Reshaping a small binder for the copper chaperone PCu(A)C

The target is the bacterial copper chaperone PCu(A)C, and the sequence used here may be only one domain of it. Proteins of this family bind copper and hand it on to other proteins.

Target sequence: MRVRTGVGRGAGLALVVALAACQGDVPEASEVGEIGAEEGAAAAGFAAVGPWVRTAVVPEGAGEPGAPPVNSAAYLVIRNPGPEADALVAVETAAADTAELHSVSMAEGVMRMRPVDSVAVAAGGEAVLEPGGFHVMLIGLRAALAEGDTVPLTLRFRSGRTLEVMAPVRRSPPE

The binder is a single chain of 63 residues, and it began as follows.

Starting binder: MPERIVKFEFENFTAPIIIGDDEITFLVQRRDGSRRRYTFRIRDIDYDGSPADLELLASQVVR

Structure prediction before any mutation:
């Protein structure tokens, strides 16, 4: 019993065993992202939550000379689990000729829609793209979009990060 | 039966949107002087009266 007080853990030799023993003890998530909720893995990737693209109605006269392009919109929530802020700056898709980031506001009987250069995604936060706010306008759809279809989207961020998203086509937001 | 008019603004034009009991009409005049009247039957488009639905209809006719 004499060495019971031997906090001589230092003696260097014993500690190898301590390594092996950390199993019994819960590994301290004190290392970085562990406590941040498995952040280590999550911090590697932004996440798209609830992505969807609105069904596209093709009005009579579409495709005629002088007719406007047929458009739709994409919506999602972008989560940034990491410690650094970023911003969505572009979206690419084969489903449309081009895509733009827009904001919408309604005030005093006026609906204003305008392009924006980016949608900010705060560190440890999220960006919400939803009807009546920010959206991705898909301009010049190459085919009609019906429920049951999916639209692949590539999201590009200011940092150079990309996120590949498969957005279901829906008439209304996901439940 | 009073129709509601929303003024729509986008980059290069403004246009009235006329919201009636059964139809929504966009009176679009483009920069080249061309004019188009787009009419959506409310029954056919599942319009719920929200600004969000109106914005989606507007996206169909502005570009």
């Amino acid at each position: 019993m004499r060495v019971r007080t031997g906090v001589g853990r230092g003696a260097g030799l014993a500690l190898v065993v301590a390594l092996a023993a950390c199993q019994g003890d819960v590994p301290e998530a004190s290392e970085v992202g562990e406590i941040g909720a498995e952040e280590g893995a999550a911090a590697a990737g932004f996440a798209a939550v609830g992505p969807w693209v609105r069904t596209a109605v093709v009005p009579e006269g579409a495709g005629e000379p002088g007719a406007p392009p047929v458009n739709s919109a994409a919506y999602l929530v972008i989560r940034n689990p990491g410690p650094e802020a970023d911003a969505l700056v572009a979206v690419e898709t084969a489903a449309a000729d081009t895509a733009e980031l827009h904001s919408v506001s309604m005030a005093e009987g006026v609906m204003r829609m305008r392009p924006v250069d980016s949608v900010a995604v705060a560190a440890g936060g999220e960006a919400v793209l939803e009807p009546g706010g920010f959206h991705v306008m898909l301009i010049g759809l190459r085919a009609a979009l019906a429920e049951g279809d999916t639209v692949p989207l590539t999201l590009r961020f200011r940092s150079g990060r990309t996120l590949e998203v498969m957005a279901p086509v829906r008439r209304s937001p996901p439940e | 039966m009073p129709e509601r008019i929303v003024k729509f603004e986008f980059e290069n034009f403004t246009a009235p949107i006329i919201i009636g009991d059964d139809e929504i009409t966009f009176l679009v005049q483009r920069r080249d002087g061309s004019r188009r009247r787009y009419t959506f039957r409310i029954r056919d488009i599942d319009y719920d009266g929200s600004p969000a639905d109106l914005e989606l209809l507007a996206s169909q006719v502005v570009r």

The site on the target is built mostly from strands, with several loops at its edge. Its strands present a greasy, sulfur-rich patch (M106, M111, M113, M137), two histidines (H102, H135) and a set of charged residues (R54, R112, R114, E100). The loops add prolines (P59, P68, P69, P131) and a further arginine, R171. The binder met this surface in two ways. Its first strand ran alongside a target strand, with the backbones of binder K7 and E9 hydrogen-bonded to those of target G109, M111 and M113. Its helix laid D53, L54, E55, L56, S59 and Q60 across the rest of the site. All structures and binding effects described here were computed, and none was measured.

Each variant below was built on the best design up to that point, called the baseline, which at first was the starting binder.

The first variant carried D48Q, in a loop of the binder just before the helix. It was predicted to bind about as tightly as the baseline, which was kept. D48 had made no lasting contact with the target, and Q48 only grazed target R171. Nearby, the backbone of binder D46 gained a hydrogen bond to target R54. Since D48 had no contact to lose, a neutral side chain probably cost little there.

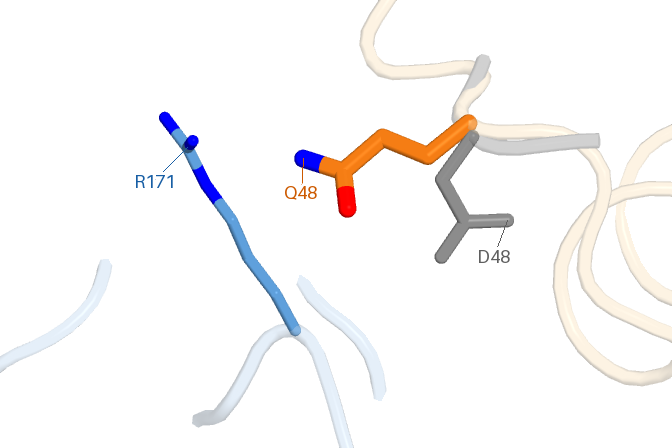
Binder substitution D48Q near target R171, with the old side chain in gray, the new one in orange and the target residue in blue. Only one of the repeated predictions is pictured each time, with dashes for its possible hydrogen bonds; the text follows the consensus of the predictions, so the two can differ.

The next variant carried F10W, on the binder's first strand. The model expected neither help nor harm, and the baseline stayed in place. F10 had packed against target H102 and M113; W10 kept both and reached R114 and P115 as well. The larger aromatic ring probably accounts for the wider reach, but the added contact brought no predicted gain.

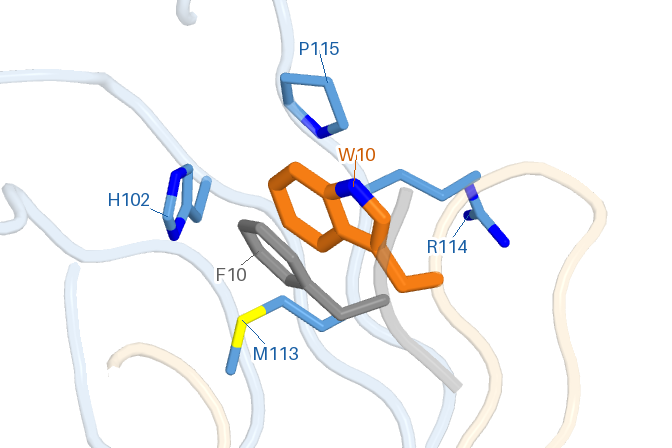
Binder substitution F10W beside target H102, M113, R114 and P115.

Three substitutions then came together: R30M on the third strand, and L54P and E55K on the helix. This variant was predicted to bind far more weakly, and it was set aside. In the baseline, R30 had no lasting target contact, while L54 packed against target M111. E55 packed against target V104, M111 and P131, and its side chain hydrogen-bonded to target H135 and to the backbone of target G132. The model found no trustworthy arrangement for the variant, so there were no new contacts to compare. Proline tends to disrupt helices, and lysine reverses the charge of glutamate, so either could have done harm; the trial cannot separate them.

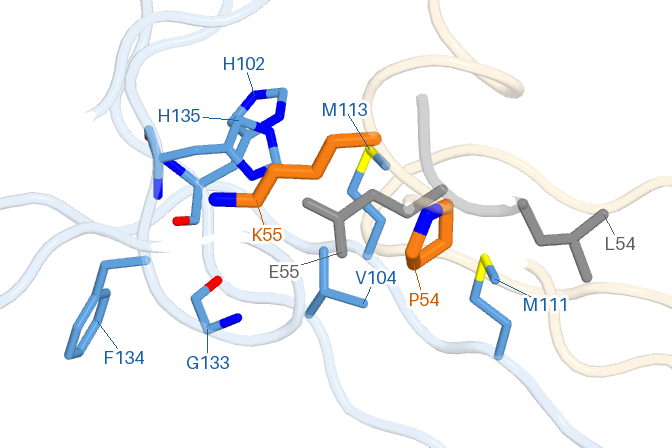
Binder substitutions L54P and E55K, laid onto the earlier design's pose, near target H102, V104, M111, M113, G133, F134 and H135.

E9D shortened an acidic side chain in the middle of the binder's first strand. The variant was expected to bind about as well as the baseline, which was carried on unchanged. E9 had packed against target V110 and R112 and formed a salt bridge with R112, while its backbone paired with target M111 and M113. D9 kept the backbone pairing and the salt bridge, and added a salt bridge and a backbone hydrogen bond to target R114. It lost the packing against V110. Retaining the negative charge beside two arginines probably explains why the shorter acid was tolerated.

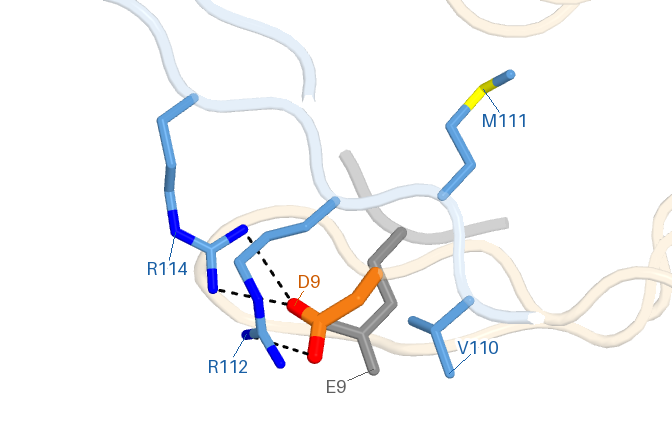
Binder substitution E9D near target V110, M111, R112 and R114.

L56A trimmed a helix side chain down to a single methyl group. By the model, this variant was about as likely to bind as the baseline, which remained in use. L56 had packed against target R54, and A56 still did. Elsewhere the backbone of binder D46 gained a hydrogen bond to R54, while the side chain of binder Q60 lost its hydrogen bond to the backbone of target N71. The leucine's extra bulk was apparently not essential here.

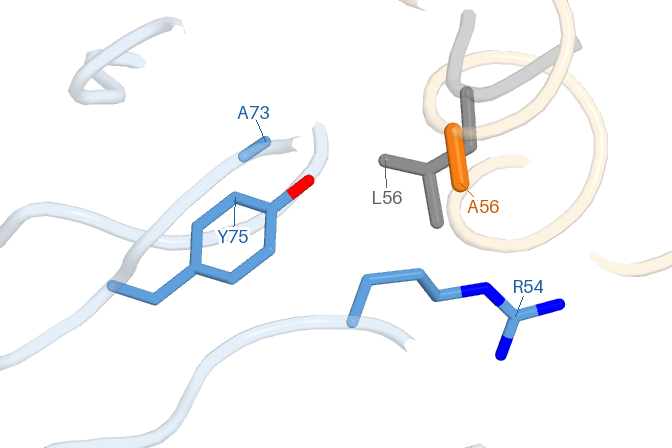
Binder substitution L56A near target R54, A73 and Y75.

Another variant joined D46T in the loop before the helix, L56M on the helix and R63N at the binder's C-terminal end. Together they were predicted to leave binding roughly where it was, and the baseline did not change. D46 had held target R171 through a salt bridge; T46 instead made a backbone hydrogen bond to target R54. M56 spread over target W52, R54, Y75 and P131, where L56 had touched only R54. R63 had packed against target P69 and I139 and formed a salt bridge with target E100; N63 kept the packing but replaced the salt bridge with a hydrogen bond to target N71. The hydrogen bond from Q60 to the backbone of N71 was lost as well. Two lost salt bridges may have been offset by the new contacts, though the shares cannot be told apart.

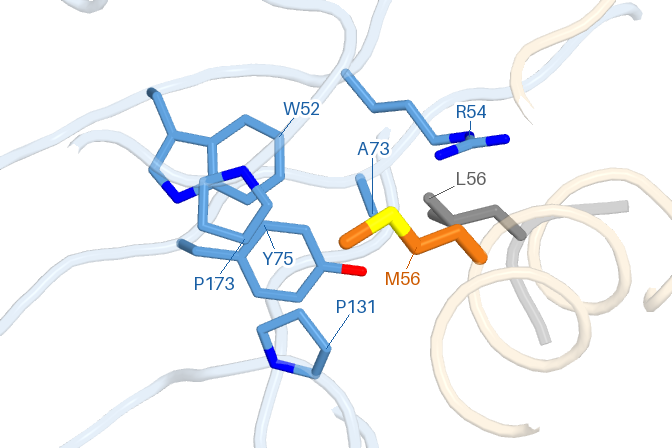
Binder substitution L56M near target W52, R54, A73, Y75, P131 and P173.

E55R exchanged an acidic residue on the helix for a long basic one. It was predicted to destabilize the complex, and the baseline was retained. E55 had packed against target V104, M111 and P131 while hydrogen-bonding to H135 and the backbone of G132. With R55 the model gave no dependable pose, so the fate of those contacts is unknown. Reversing the charge and adding length probably did not suit a position where the glutamate was so closely engaged.

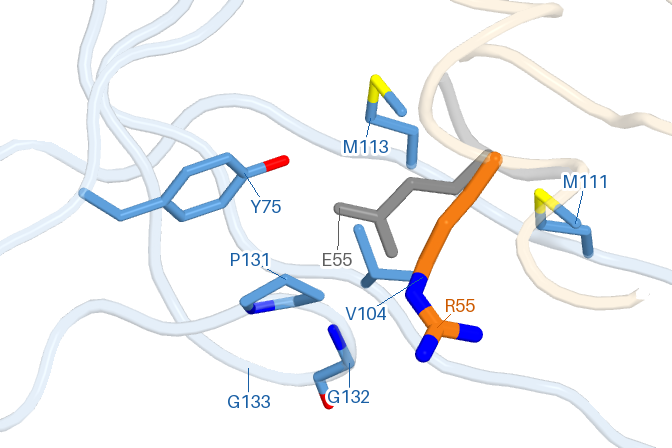
Binder substitution E55R near target Y75, V104, M111, M113, P131, G132 and G133.

F8W enlarged an aromatic side chain on the binder's first strand. This variant was expected to be a weaker binder, so it was not carried forward. F8 had packed against target M111 and M113. No reliable placement emerged for W8, leaving its contacts unknown. Tryptophan is bulkier than phenylalanine, and the space beside the two methionines may not have had room for it.

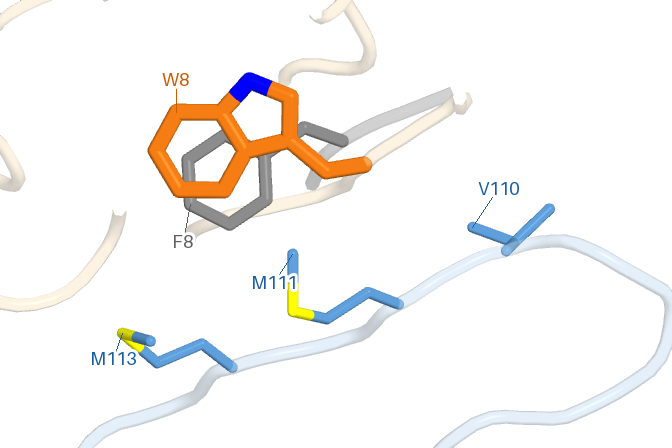
Binder substitution F8W near target V110, M111 and M113.

K7R swapped one basic residue for another on the same strand. The predicted strength of binding hardly moved, and the baseline stood. R7 reproduced the contacts of K7, with backbone hydrogen bonds to target G109 and M111 and packing against V110, although its positive charge now lay close to target R112. Among other binder residues, L56 gained packing against target A73, E55 lost its hydrogen bond to target H135, and R63 lost its packing against target I139. The main contacts at position 7 survived, which fits the small effect.

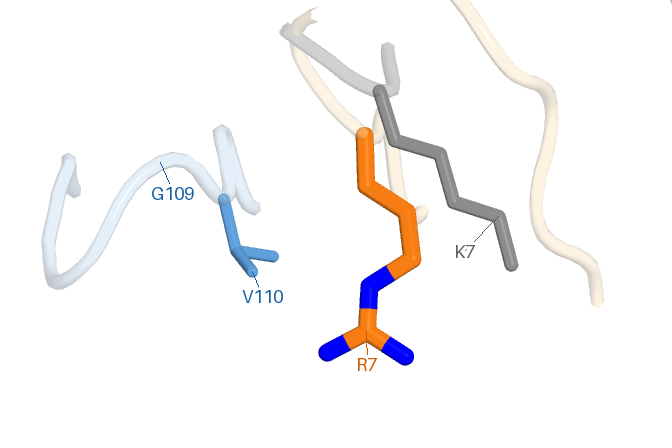
Binder substitution K7R near target G109 and V110.

The following variant combined F8M on the first strand, S59V on the helix and R63E at the C-terminal end. It was predicted to bind far more weakly than the baseline, which was kept. F8 had packed against target M111 and M113. S59 had packed against target M137, with its backbone hydrogen-bonded to target N71. R63 had paired with target E100 and packed against P69 and I139. The variant had no trustworthy modelled pose. Glutamate at 63 would set like charges against each other at E100, a plausible source of harm, but the blame cannot be divided among the three.

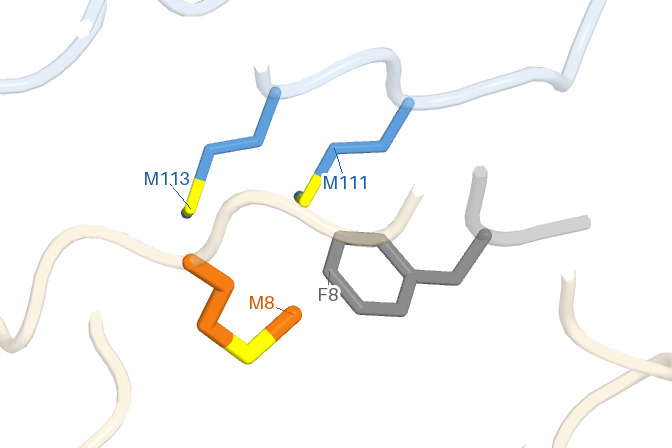
Binder substitution F8M, laid onto the earlier design's pose, near target M111 and M113.

V61I added one carbon to a helix side chain. This variant was predicted to bind more tightly, and it became the new baseline. Neither V61 nor I61 had a lasting contact with the target. The one recorded gain lay elsewhere, a salt bridge between binder D46 and target R54. That pairing of opposite charges may have contributed, but the contacts do not show how a change at 61 would produce it.

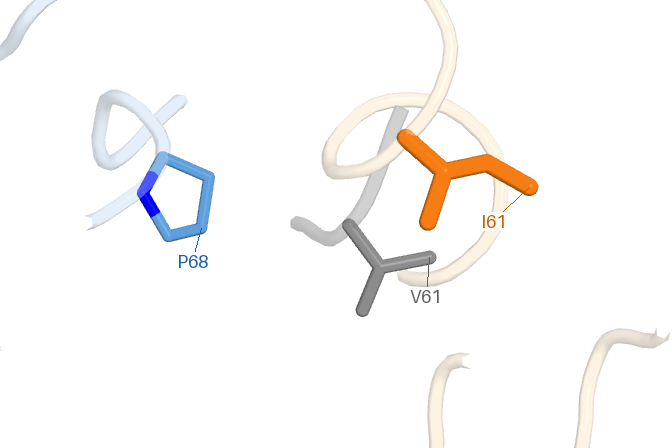
Binder substitution V61I, with target P68 drawn.

E55R was then tried again, this time on the baseline carrying I61. It was expected to hurt binding badly, and the baseline was left alone. E55 now packed against target H135 in addition to V104, M111 and P131, and it still hydrogen-bonded to H135 and to the backbone of G132. Once more, R55 gave no pose that could be trusted. The same unfavorable direction in two backgrounds strengthens the inference that a long basic side chain is a poor replacement for this glutamate.

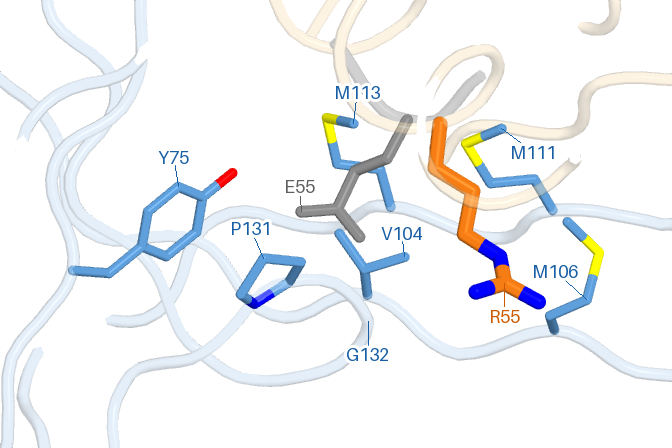
Binder substitution E55R near target Y75, V104, M106, M111, M113, P131 and G132.

E9K reversed the charge at the position where aspartate had been tried earlier. The variant was much less likely to bind, by the model, and the baseline was unchanged. E9 had packed against target V110 and R112, formed a salt bridge with R112 and paired through its backbone with M111 and M113. The contacts of K9 could not be read from a dependable pose. Lysine would bring a positive charge towards R112, whereas aspartate had preserved the attraction, so charge is the likeliest reason for the difference.

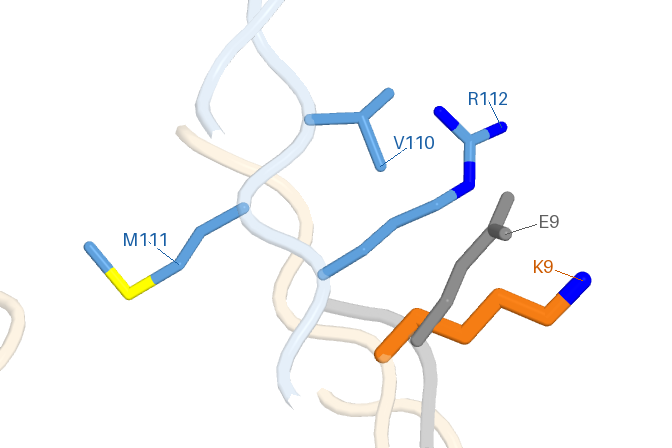
Binder substitution E9K near target V110, M111 and R112.

F10Y added a hydroxyl group to the aromatic ring at position 10. The variant was predicted to stabilize the complex, and it replaced the baseline. In the design before it, F10 had packed against target H102, M113, R114 and P115. Y10 kept all four neighbors and gained a hydrogen bond to H102. That polar contact, added without losing the aromatic packing, is a reasonable explanation for the improvement.

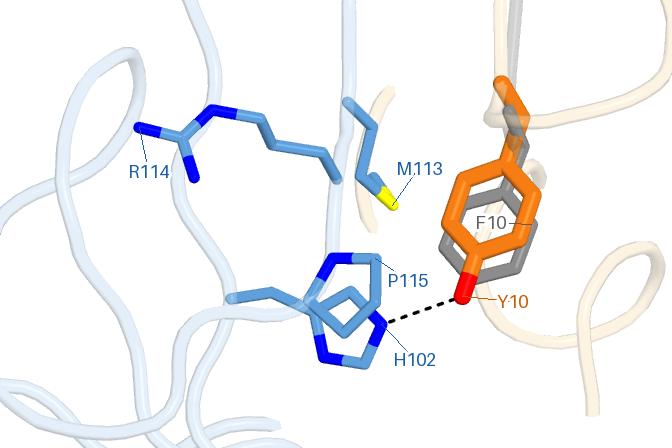
Binder substitution F10Y near target H102, M113, R114 and P115.

A58I placed a branched, greasy side chain on the helix where there had been only a methyl group. It was predicted to weaken binding severely, and the baseline carried on. A58 had made only slight contact with target M111 and M113. The model could not place the variant with any confidence, so the new contacts are unknown. The likely difficulty is size, since the helix seems to lie too near the methionines at this point for a larger residue.

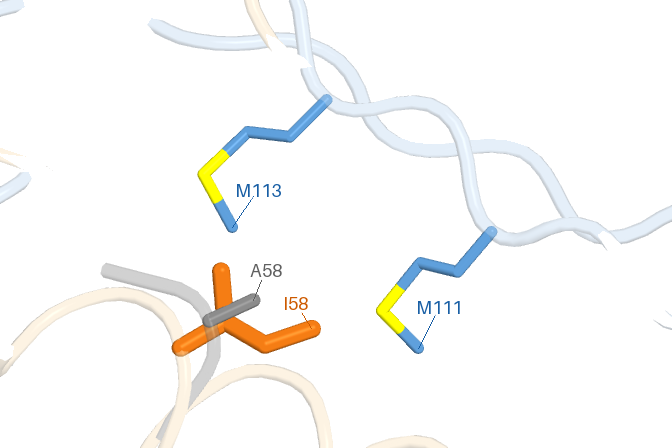
Binder substitution A58I near target M111 and M113.

L56I changed only the shape of a greasy helix side chain. It was expected to bind about as strongly as the baseline, which therefore stayed. L56 had packed against target R54 and S72; I56 kept both and added A73. In exchange, three other binder residues lost packing: Y10 against target H102, and V62 and R63 against target M137. These gains and losses may roughly have balanced.

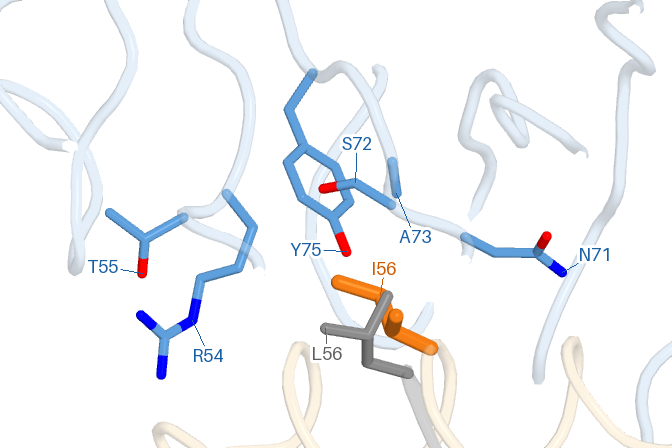
Binder substitution L56I near target R54, T55, N71, S72, A73 and Y75.

The next variant combined D48Q in the loop with L56I and Q60R on the helix. It was predicted to be a stronger binder and became the new baseline. D48 had by now formed a salt bridge with target R171, which Q48 replaced with faint contact to R54 and R171. I56 again packed against target R54, S72 and A73. The side chain of Q60 had hydrogen-bonded to the backbone of target N71; that of R60 did so to the backbone of P69 instead. Binder D46 gained packing against target V57, A52 against Y75, and S59 a hydrogen bond to N71. Y10 lost its hydrogen bond to and packing against H102, and V62 lost its packing against M137. L56I alone had made no clear difference on this same baseline, so the gain probably needed one or both of the other changes, but Q60R was never tested by itself.

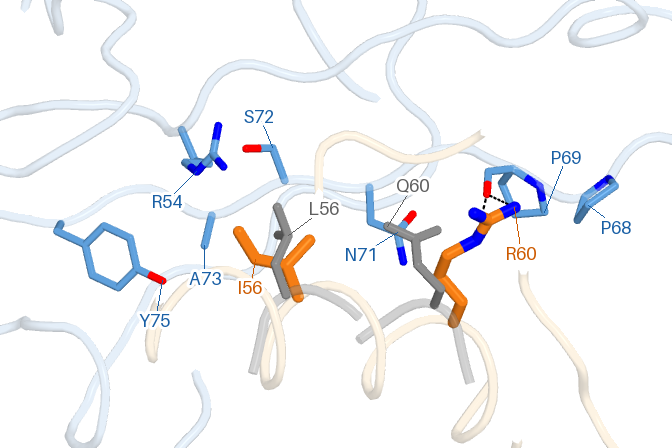
Binder substitutions L56I and Q60R near target R54, P68, P69, N71, S72, A73 and Y75.

That variant was the best design overall, and it was predicted to bind far more tightly than the starting binder. It carried five substitutions: F10Y, D48Q, L56I, Q60R and V61I.

Best binder: MPERIVKFEYENFTAPIIIGDDEITFLVQRRDGSRRRYTFRIRDIDYQGSPADLEILASRIVR

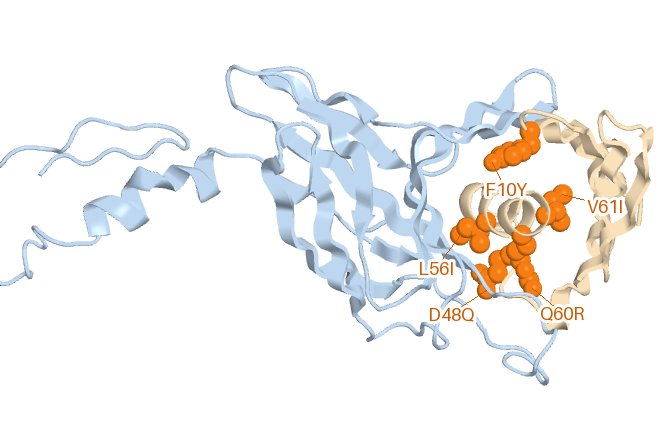
The whole complex, with the target in pale blue, the binder in pale orange and the side chains that differ from the start shown as orange spheres.

Taken together, the predictions favor a binder whose first strand pairs with the target's strand through its backbone while its side chains match what lies opposite. Position 9 needs an acid facing target R112: aspartate was tolerated, and lysine was not. Position 7 accepted either basic residue. Position 8 favored phenylalanine against target M111 and M113; tryptophan was worse, and methionine failed only in company with other changes, so its own effect is unknown. Position 10 wants an aromatic ring, and tyrosine did best, although its hydrogen bond to H102 was absent from the best design and cannot be the whole story.

On the helix, E55 carries much of the interface, reaching target H135 and the backbone of G132. Arginine was unfavorable there twice, and lysine appeared only in a poor combination. Position 58 should stay small, as isoleucine was strongly disfavored. Position 56 is forgiving: alanine and isoleucine each changed little alone, as did methionine in a combination. Isoleucine at 61 was favored for reasons the contacts leave partly open, and arginine at 60 is promising but unproven alone.

At the edges, acidic D46 and D53 suit target R54, and a basic residue at 63 suits E100. These preferences are softer, since threonine at 46 and asparagine at 63 were tolerated together, and glutamate at 63 was tried only within a failed combination. Above all, the predictions advise against reversing charge at 9 or 55 and against adding bulk at 8 or 58, where the binder lies against the target's methionines.